# Fitting a two-helix minibinder to a bacterial tautomerase family protein

The chemical problem at this site was a mixed surface: an acidic helix beside loops that interspersed small nonpolar side chains with polar and charged ones. A binder had to cover the greasy spots without stranding charges away from water.

The target, a bacterial tautomerase family protein: MSQVKLYGVREQLLPIRERLSDVVHSCVVDALQFPANKRAHRFFYLDKDDFYWPETASERYVILEFMMMEGRTVETKKRLIHLLYERVCEQLDLAVTDLEICILESPAHNWGFRGMTGDEIQLNYTITI

The starting 63-residue minibinder: SAEEEYQRAKAESRRAFRIYLAVYGGPEAGNPERIREVHDELLRSAFELVRAWKRLQEALANQ

Computed backbone of the complex, before any changes:
Amino acid sequence: MSQVKLYGVREQLLPIRERLSDVVHSCVVDALQFPANKRAHRFFYLDKDDFYWPETASERYVILEFMMMEGRTVETKKRLIHLLYERVCEQLDLAVTDLEICILESPAHNWGFRGMTGDEIQLNYTITI
Amino acid sequence: SAEEEYQRAKAESRRAFRIYLAVYGGPEAGNPERIREVHDELLRSAFELVRAWKRLQEALANQ
Repeated sequence: MSQVKLYGVREQLLPIRERLSDVVHSCVVDALQFPANKRAHRFFYLDKDDFYWPETASERYVILEFMMMEGRTVETKKRLIHLLYERVCEQLDLAVTDLEICILESPAHNWGFRGMTGDEIQLNYTITI
Repeated sequence: SAEEEYQRAKAESRRAFRIYLAVYGGPEAGNPERIREVHDELLRSAFELVRAWKRLQEALANQ
């Protein structure tokens, strides 16, 4: 299970939302062997006065927060992060300093969907890579 | 031009990132001086790209 929150300034993020979602999902599919038909992206469009970015970035600054079940290796998670920088920055013309990524994990029993806990559910993809 | 500066900064930043990943994933990954060198260049080039983008936006706004 993987869910993504995407944060940015409304005027900068809204026009790129579909392309950004597609590129991010391609990284999740490729790096995590995630099912291509299961996309859970939530956009948070912030007014400029409500969003601060580092001096090395611009108003195009985007934060990606990934929430996923535990089980993937450190190597796989680093590959996801590197792939995100490669594809998002190249395809959306962002500097690497305009993209920030955080991965938050929790055990399967902390997840719930379809009336079950995550450890009760038969998944159709591998988490242990 | 501002556009030419932006495209040059973008190419330079992409190159710096490729070099960073190559060093990170290669035999030099255990050399802290080499890691620092490629990391510093990546940041320098990214900051220049952000500045070039801002100058391009200013130039377009003054048309």

All structures and binding outcomes here were computed, not measured. Each round modified the best design so far, called the parent sequence. Residues belong to the binder unless labelled as the target's.

## Round 1: valine 50 to glutamate, tryptophan 53 to valine

Predicted binding deteriorated sharply relative to the parent sequence, and no reliable pose emerged. On the second helix, Val50 had rested on target Ala57 and Ser58, while Trp53 covered target Ser58 through Arg60. Adding charge near an acidic loop and removing a broad ring could each have hurt.

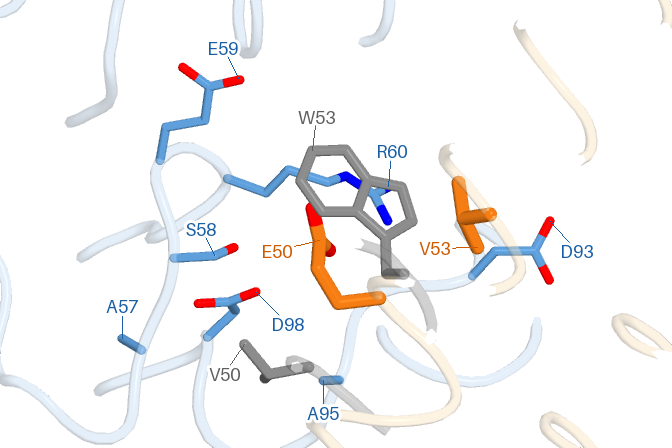
Valine 50 to glutamate and tryptophan 53 to valine near target Ala57 through Arg60, with old side chains gray, new ones orange and target residues blue. Each close-up shows one of several predicted models, with close polar atoms joined by dashes; the text follows the consensus of the predictions, so the two can differ.

## Round 2: alanine 46 to isoleucine, leucine 49 to lysine

Modelled target engagement fell steeply, leaving the placement uncertain. Ala46 had touched target Thr97, and Leu49 target Ala95. Isoleucine may have crowded a tight spot, or lysine may have brought charge into a nonpolar contact.

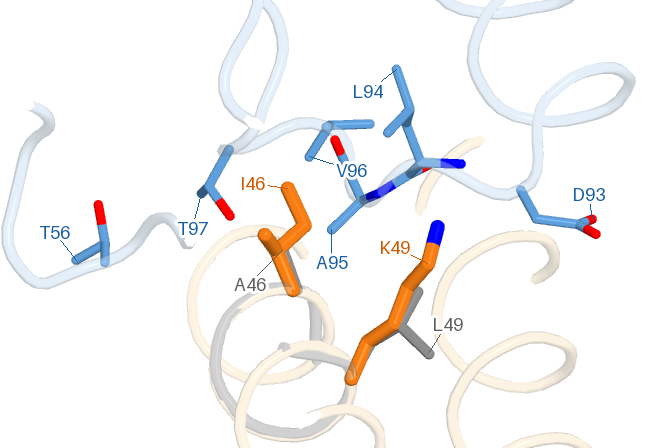
Alanine 46 to isoleucine and leucine 49 to lysine, overlaid on the earlier pose near target Ala95 and Thr97.

## Round 3: lysine 10 to leucine, arginine 14 to threonine

This variant's predicted binding was far weaker than the parent's, with no dependable pose. On the first helix, Lys10 had formed a salt bridge with target Asp93, and Arg14 had lain against target Glu90. Removing both positive charges probably spoiled the match to this acidic patch.

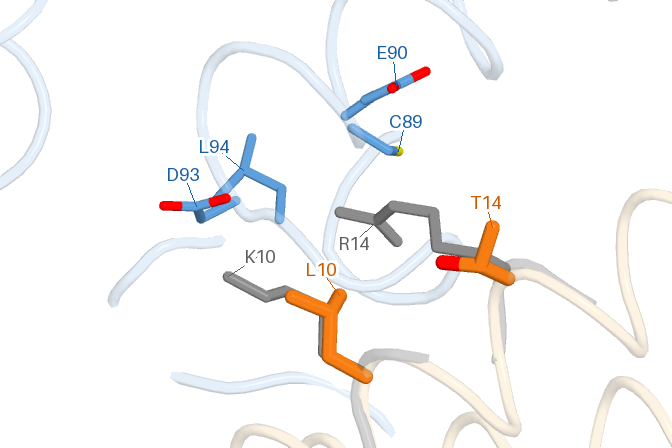
Lysine 10 to leucine and arginine 14 to threonine, overlaid on the earlier pose near target Glu90 and Asp93.

## Round 4: lysine 10 to arginine, leucine 21 to phenylalanine

Predicted binding stayed about the same, and the parent was retained. Arg10 preserved the salt bridge to target Asp93, while Phe21 met target His82 as leucine had. Both substitutions conserved the existing chemistry.

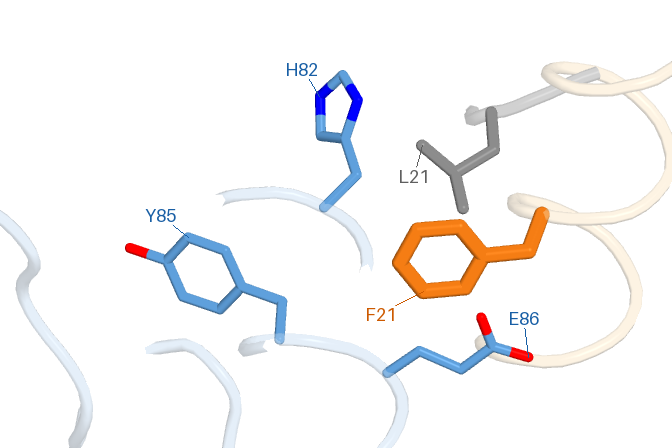
Leucine 21 to phenylalanine beside target His82, Tyr85 and Glu86.

## Round 5: tyrosine 6 to lysine, arginine 14 to histidine

Modelled engagement improved, and both substitutions were carried forward. Tyr6 had only grazed the target, whereas Lys6 formed a salt bridge with target Asp93. His14 added a hydrogen bond to target Glu90. The binder shifted, bringing Lys10 to that glutamate too but pulling Leu21 and Tyr24 off target His82. The added polar contacts plausibly outweighed the lost packing.

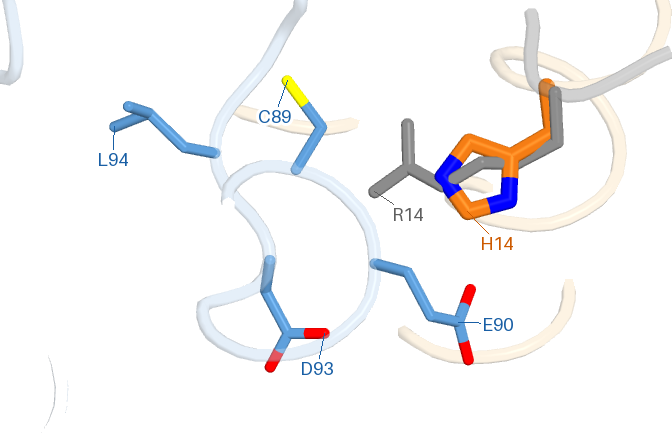
Arginine 14 to histidine near target Glu90 and Asp93.

## Round 6: lysine 6 to tyrosine, valine 50 to aspartate

This variant was predicted to bind far more weakly and could not be placed reliably. It gave up Lys6's salt bridge and put a carboxylate where Val50 had touched target Ser58. As in round 1, an acid there may have been costly to shield from water.

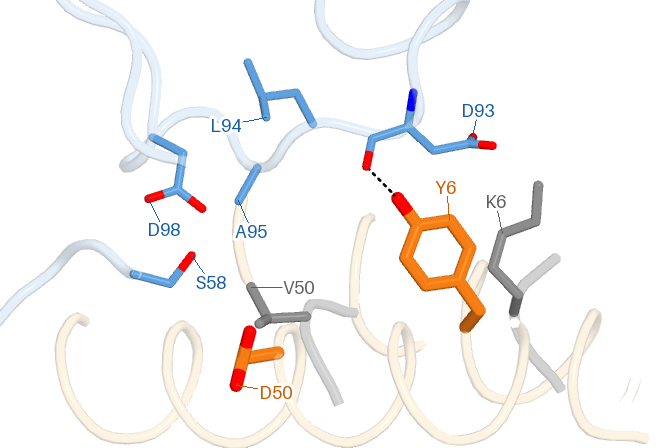
Lysine 6 to tyrosine and valine 50 to aspartate near target Ser58 and Asp93.

## Round 7: leucine 42 to valine, lysine 54 to asparagine

Predicted binding deteriorated greatly. The shorter Val42 scarcely reached target Val96, which leucine had covered. Asn54 made no lasting contact, whereas Lys54 had paired with target Glu59 in the parent's pose. Lys10 also lost its bridge to target Glu90, so several losses probably contributed.

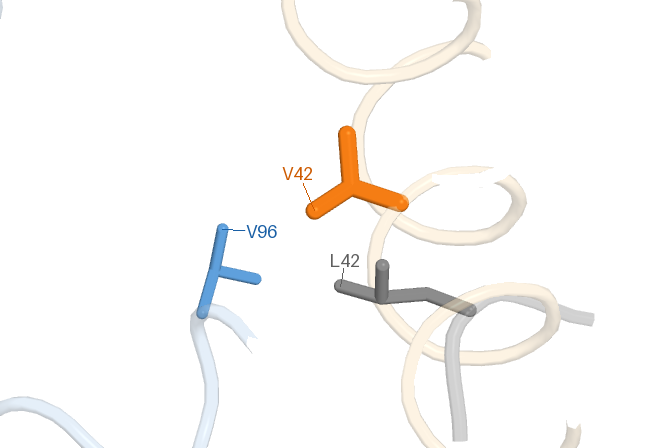
Leucine 42 to valine beside target Val96.

## Round 8: lysine 6 to tyrosine, phenylalanine 17 to leucine

Modelled engagement increased, making this the parent sequence. Tyr6 surrendered the salt bridge, while Leu17 kept phenylalanine's contact with target Val96. The binder shifted again: Lys10 left target Glu90, Arg18 paired with it, Leu21 met target Glu86, and Tyr24 regained target His82. The smaller leucine may have let the helix settle. Tolerance of Tyr6 here also pointed to Asp50 as round 6's likelier problem.

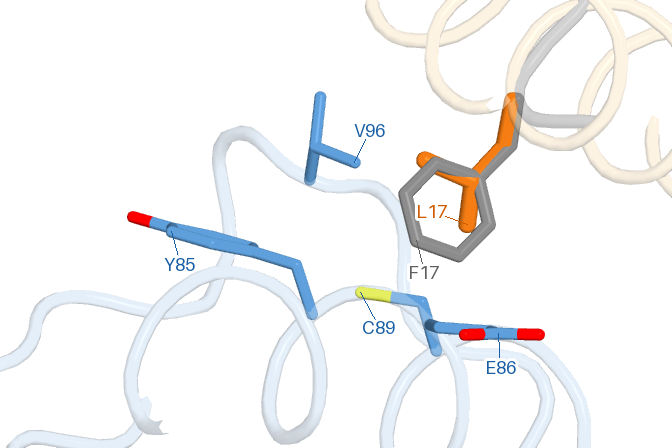
Phenylalanine 17 to leucine near target Tyr85 and Val96, with the old binder overlaid on the new pose.

## Round 9: tyrosine 6 to asparagine, leucine 42 to alanine

Computed binding was much weaker than the parent's, with no credible pose. Tyr6 had been marginal at the interface, so the likelier cause was that alanine could not replace Leu42 against target Val96.

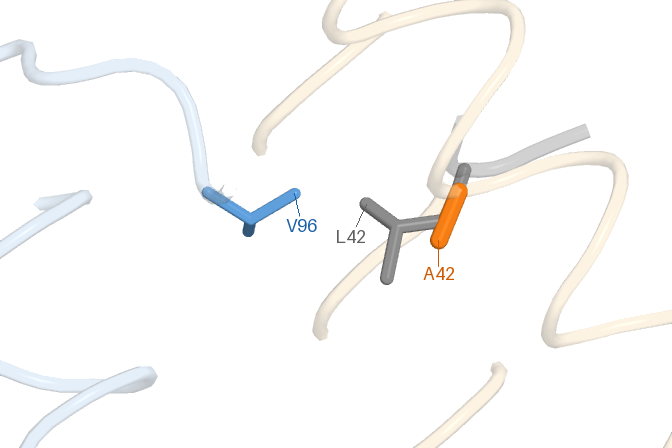
Leucine 42 to alanine beside target Val96.

## Round 10: phenylalanine 47 to isoleucine, leucine 49 to methionine

Predicted binding improved, and both substitutions were kept, although Trp53 lost a contact with target Gln12. Ile47 met target Thr56 as phenylalanine had. Met49 extended leucine's contact with target Ala95 to target Asp93 and Leu94. Its flexible chain may have followed the loop better, but neither substitution was tested alone.

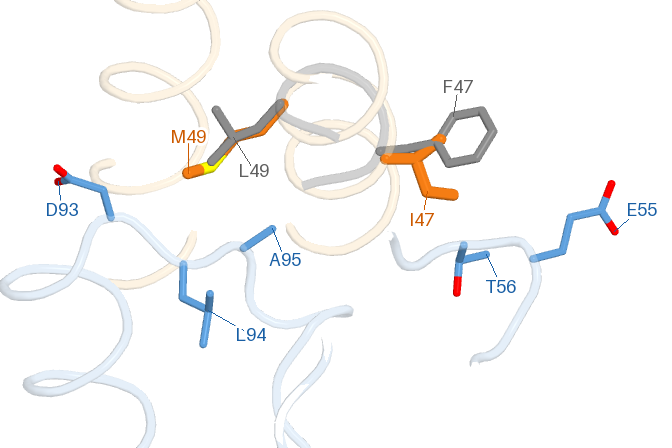
Phenylalanine 47 to isoleucine and leucine 49 to methionine near target Thr56 and Asp93 through Ala95.

## Round 11: tyrosine 24 to glutamate, alanine 46 to valine

Modelled engagement dropped substantially. Glu24 largely lost tyrosine's contact with target His82, while Val46 pressed on target Val96, which alanine had merely brushed. The pose moved, costing His14 its contacts with target Cys89 and Glu90 and bringing Lys10 near the like-charged target Arg60. Extra bulk at 46 may have displaced the binder, though the missing ring could also have mattered.

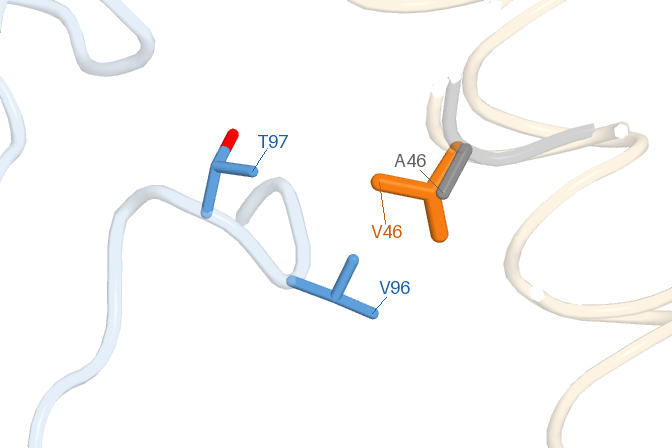
Alanine 46 to valine near target Val96 and Thr97, with the old binder overlaid on the new pose.

## Round 12: arginine 18 to leucine, leucine 21 to phenylalanine

This variant's predicted binding was weaker. Phe21 added target Tyr85 to leucine's contacts, but Leu18 could not maintain the salt bridge to target Glu90. His14 lost its backbone hydrogen bond to target Cys89, and Leu17 left target Val96. Since Phe21 had been tolerated in round 4, losing arginine seemed the likelier cause.

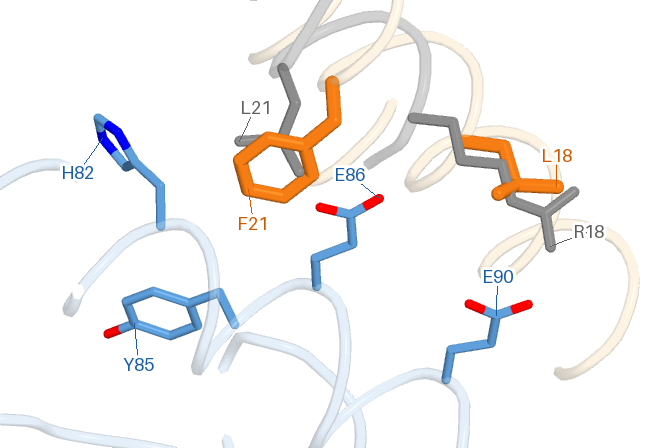
Arginine 18 to leucine and leucine 21 to phenylalanine near target His82, Tyr85, Glu86 and Glu90.

## Round 13: leucine 21 to glycine, leucine 43 to valine

Predicted binding declined. Gly21 abandoned leucine's contacts with target His82 and Glu86, and Val43 lost a faint one with target Thr97. Leu17 and Tyr20 picked up the two vacated partners, apparently without compensating. Glycine also tends to destabilize helices.

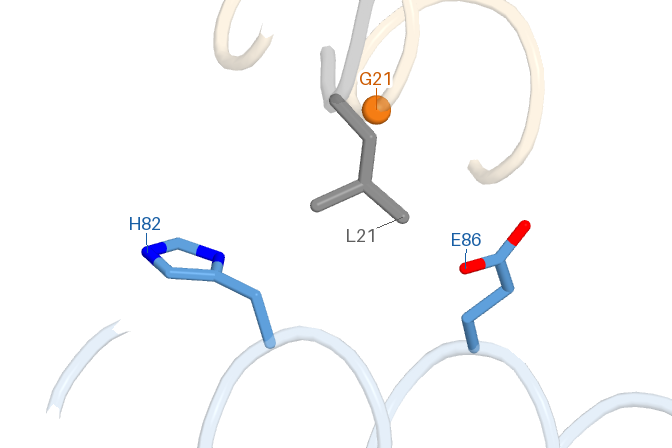
Leucine 21 to glycine near target His82 and Glu86.

## Round 14: leucine 21 to aspartate, leucine 42 to valine

Modelled engagement was greatly reduced, and no trustworthy pose remained. Aspartate put a negative charge where Leu21 had touched target Glu86, inviting repulsion. Val42 again shortened the side chain facing target Val96, so either could have been responsible.

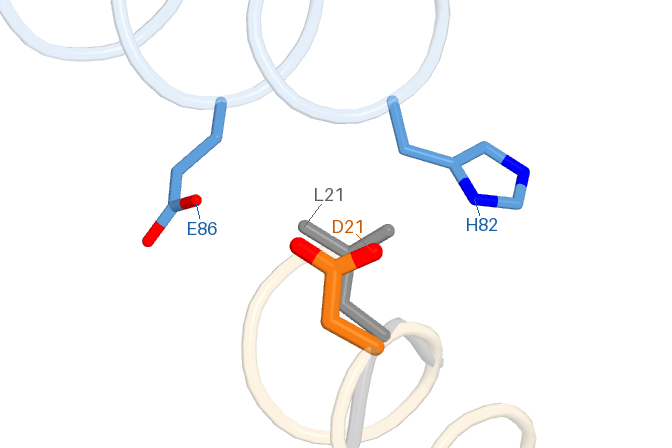
Leucine 21 to aspartate, overlaid on the earlier pose near target His82 and Glu86.

## Round 15: arginine 18 to valine, leucine 21 to isoleucine

This variant was expected to bind more weakly than the parent. Val18 lost the salt bridge to target Glu90, and Ile21 kept target Glu86 but missed target His82. Together with round 12, this suggested that the charge at 18 mattered.

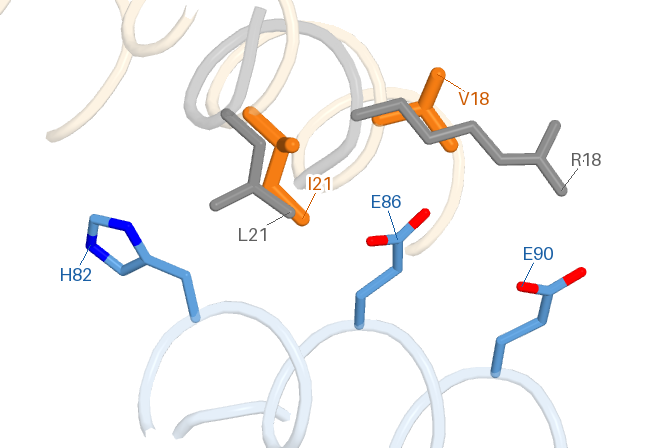
Arginine 18 to valine and leucine 21 to isoleucine near target His82, Glu86 and Glu90.

## Round 16: leucine 17 to phenylalanine, alanine 29 to serine

Predicted binding deteriorated. Phe17 touched target Tyr85 and Glu86 as well as target Val96, but Leu21 lost target Glu86. Loop position 29 made no persistent contact before or after, which implicated the ring at 17: more contact did not necessarily mean a better fit.

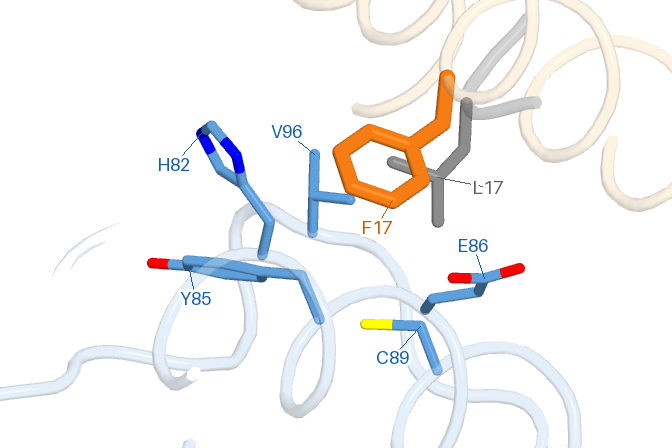
Leucine 17 to phenylalanine near target Tyr85, Glu86 and Val96.

## Round 17: leucine 17 to tyrosine, valine 50 to leucine

Modelled engagement fell sharply, with no convincing pose. Leu17 had fitted against target Val96, and Val50 against target Ala57. Both replacements were larger, so crowding was plausible at either site.

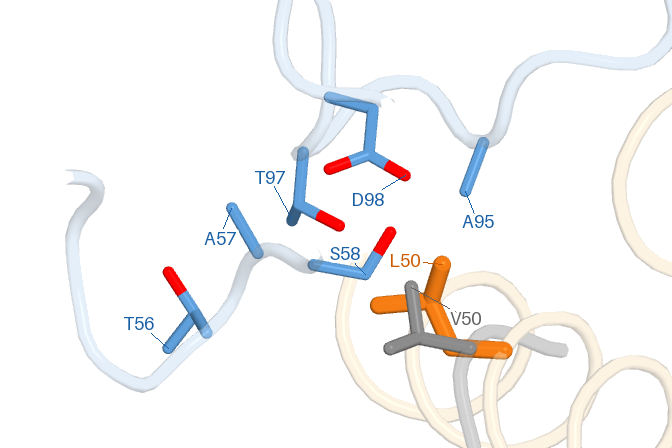
Leucine 17 to tyrosine and valine 50 to leucine, shown at position 50 near target Ala57 and Ser58.

## What this target wants from a binder

The best design came from round 10, with a confidently modelled interface and far better predicted binding than the start. It retained arginine 14 to histidine, phenylalanine 17 to leucine, phenylalanine 47 to isoleucine and leucine 49 to methionine.

Its sequence: SAEEEYQRAKAESHRALRIYLAVYGGPEAGNPERIREVHDELLRSAIEMVRAWKRLQEALANQ

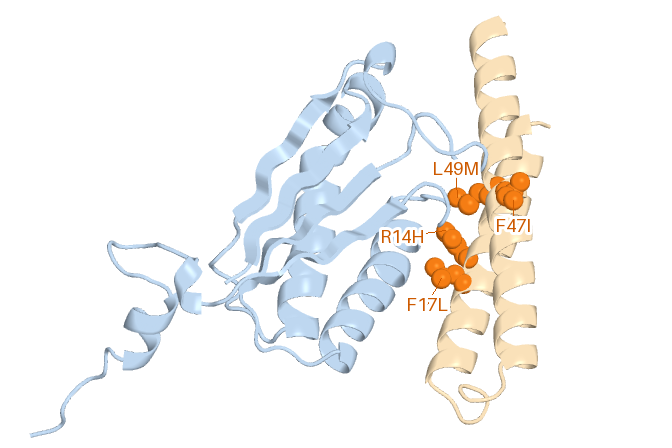
The final complex, with the target pale blue, the binder pale orange and side chains differing from the start as orange spheres.

On the first helix, the predictions favored positive charges at 10 and 18 for target Asp93 and Glu90, with His14 hydrogen-bonding to the backbone of target Cys89. Leu21 and Tyr24 covered target His82, and leucines at 17 and 42 shared target Val96.

Along the target's loops, they favored a small Ala46, flexible Met49 against target Asp93 through Ala95, Ile47 on target Thr56, compact Val50 on target Ala57, and Trp53 and Lys54 around target Ser58.

Substitutions always came in pairs, so individual preferences remained inferences. With that caveat, the predictions favored avoiding acids at 21, 24 and 50, shorter side chains at 42, extra bulk at 17, 46 and 50, and loss of the positive charges facing the target's acidic patch.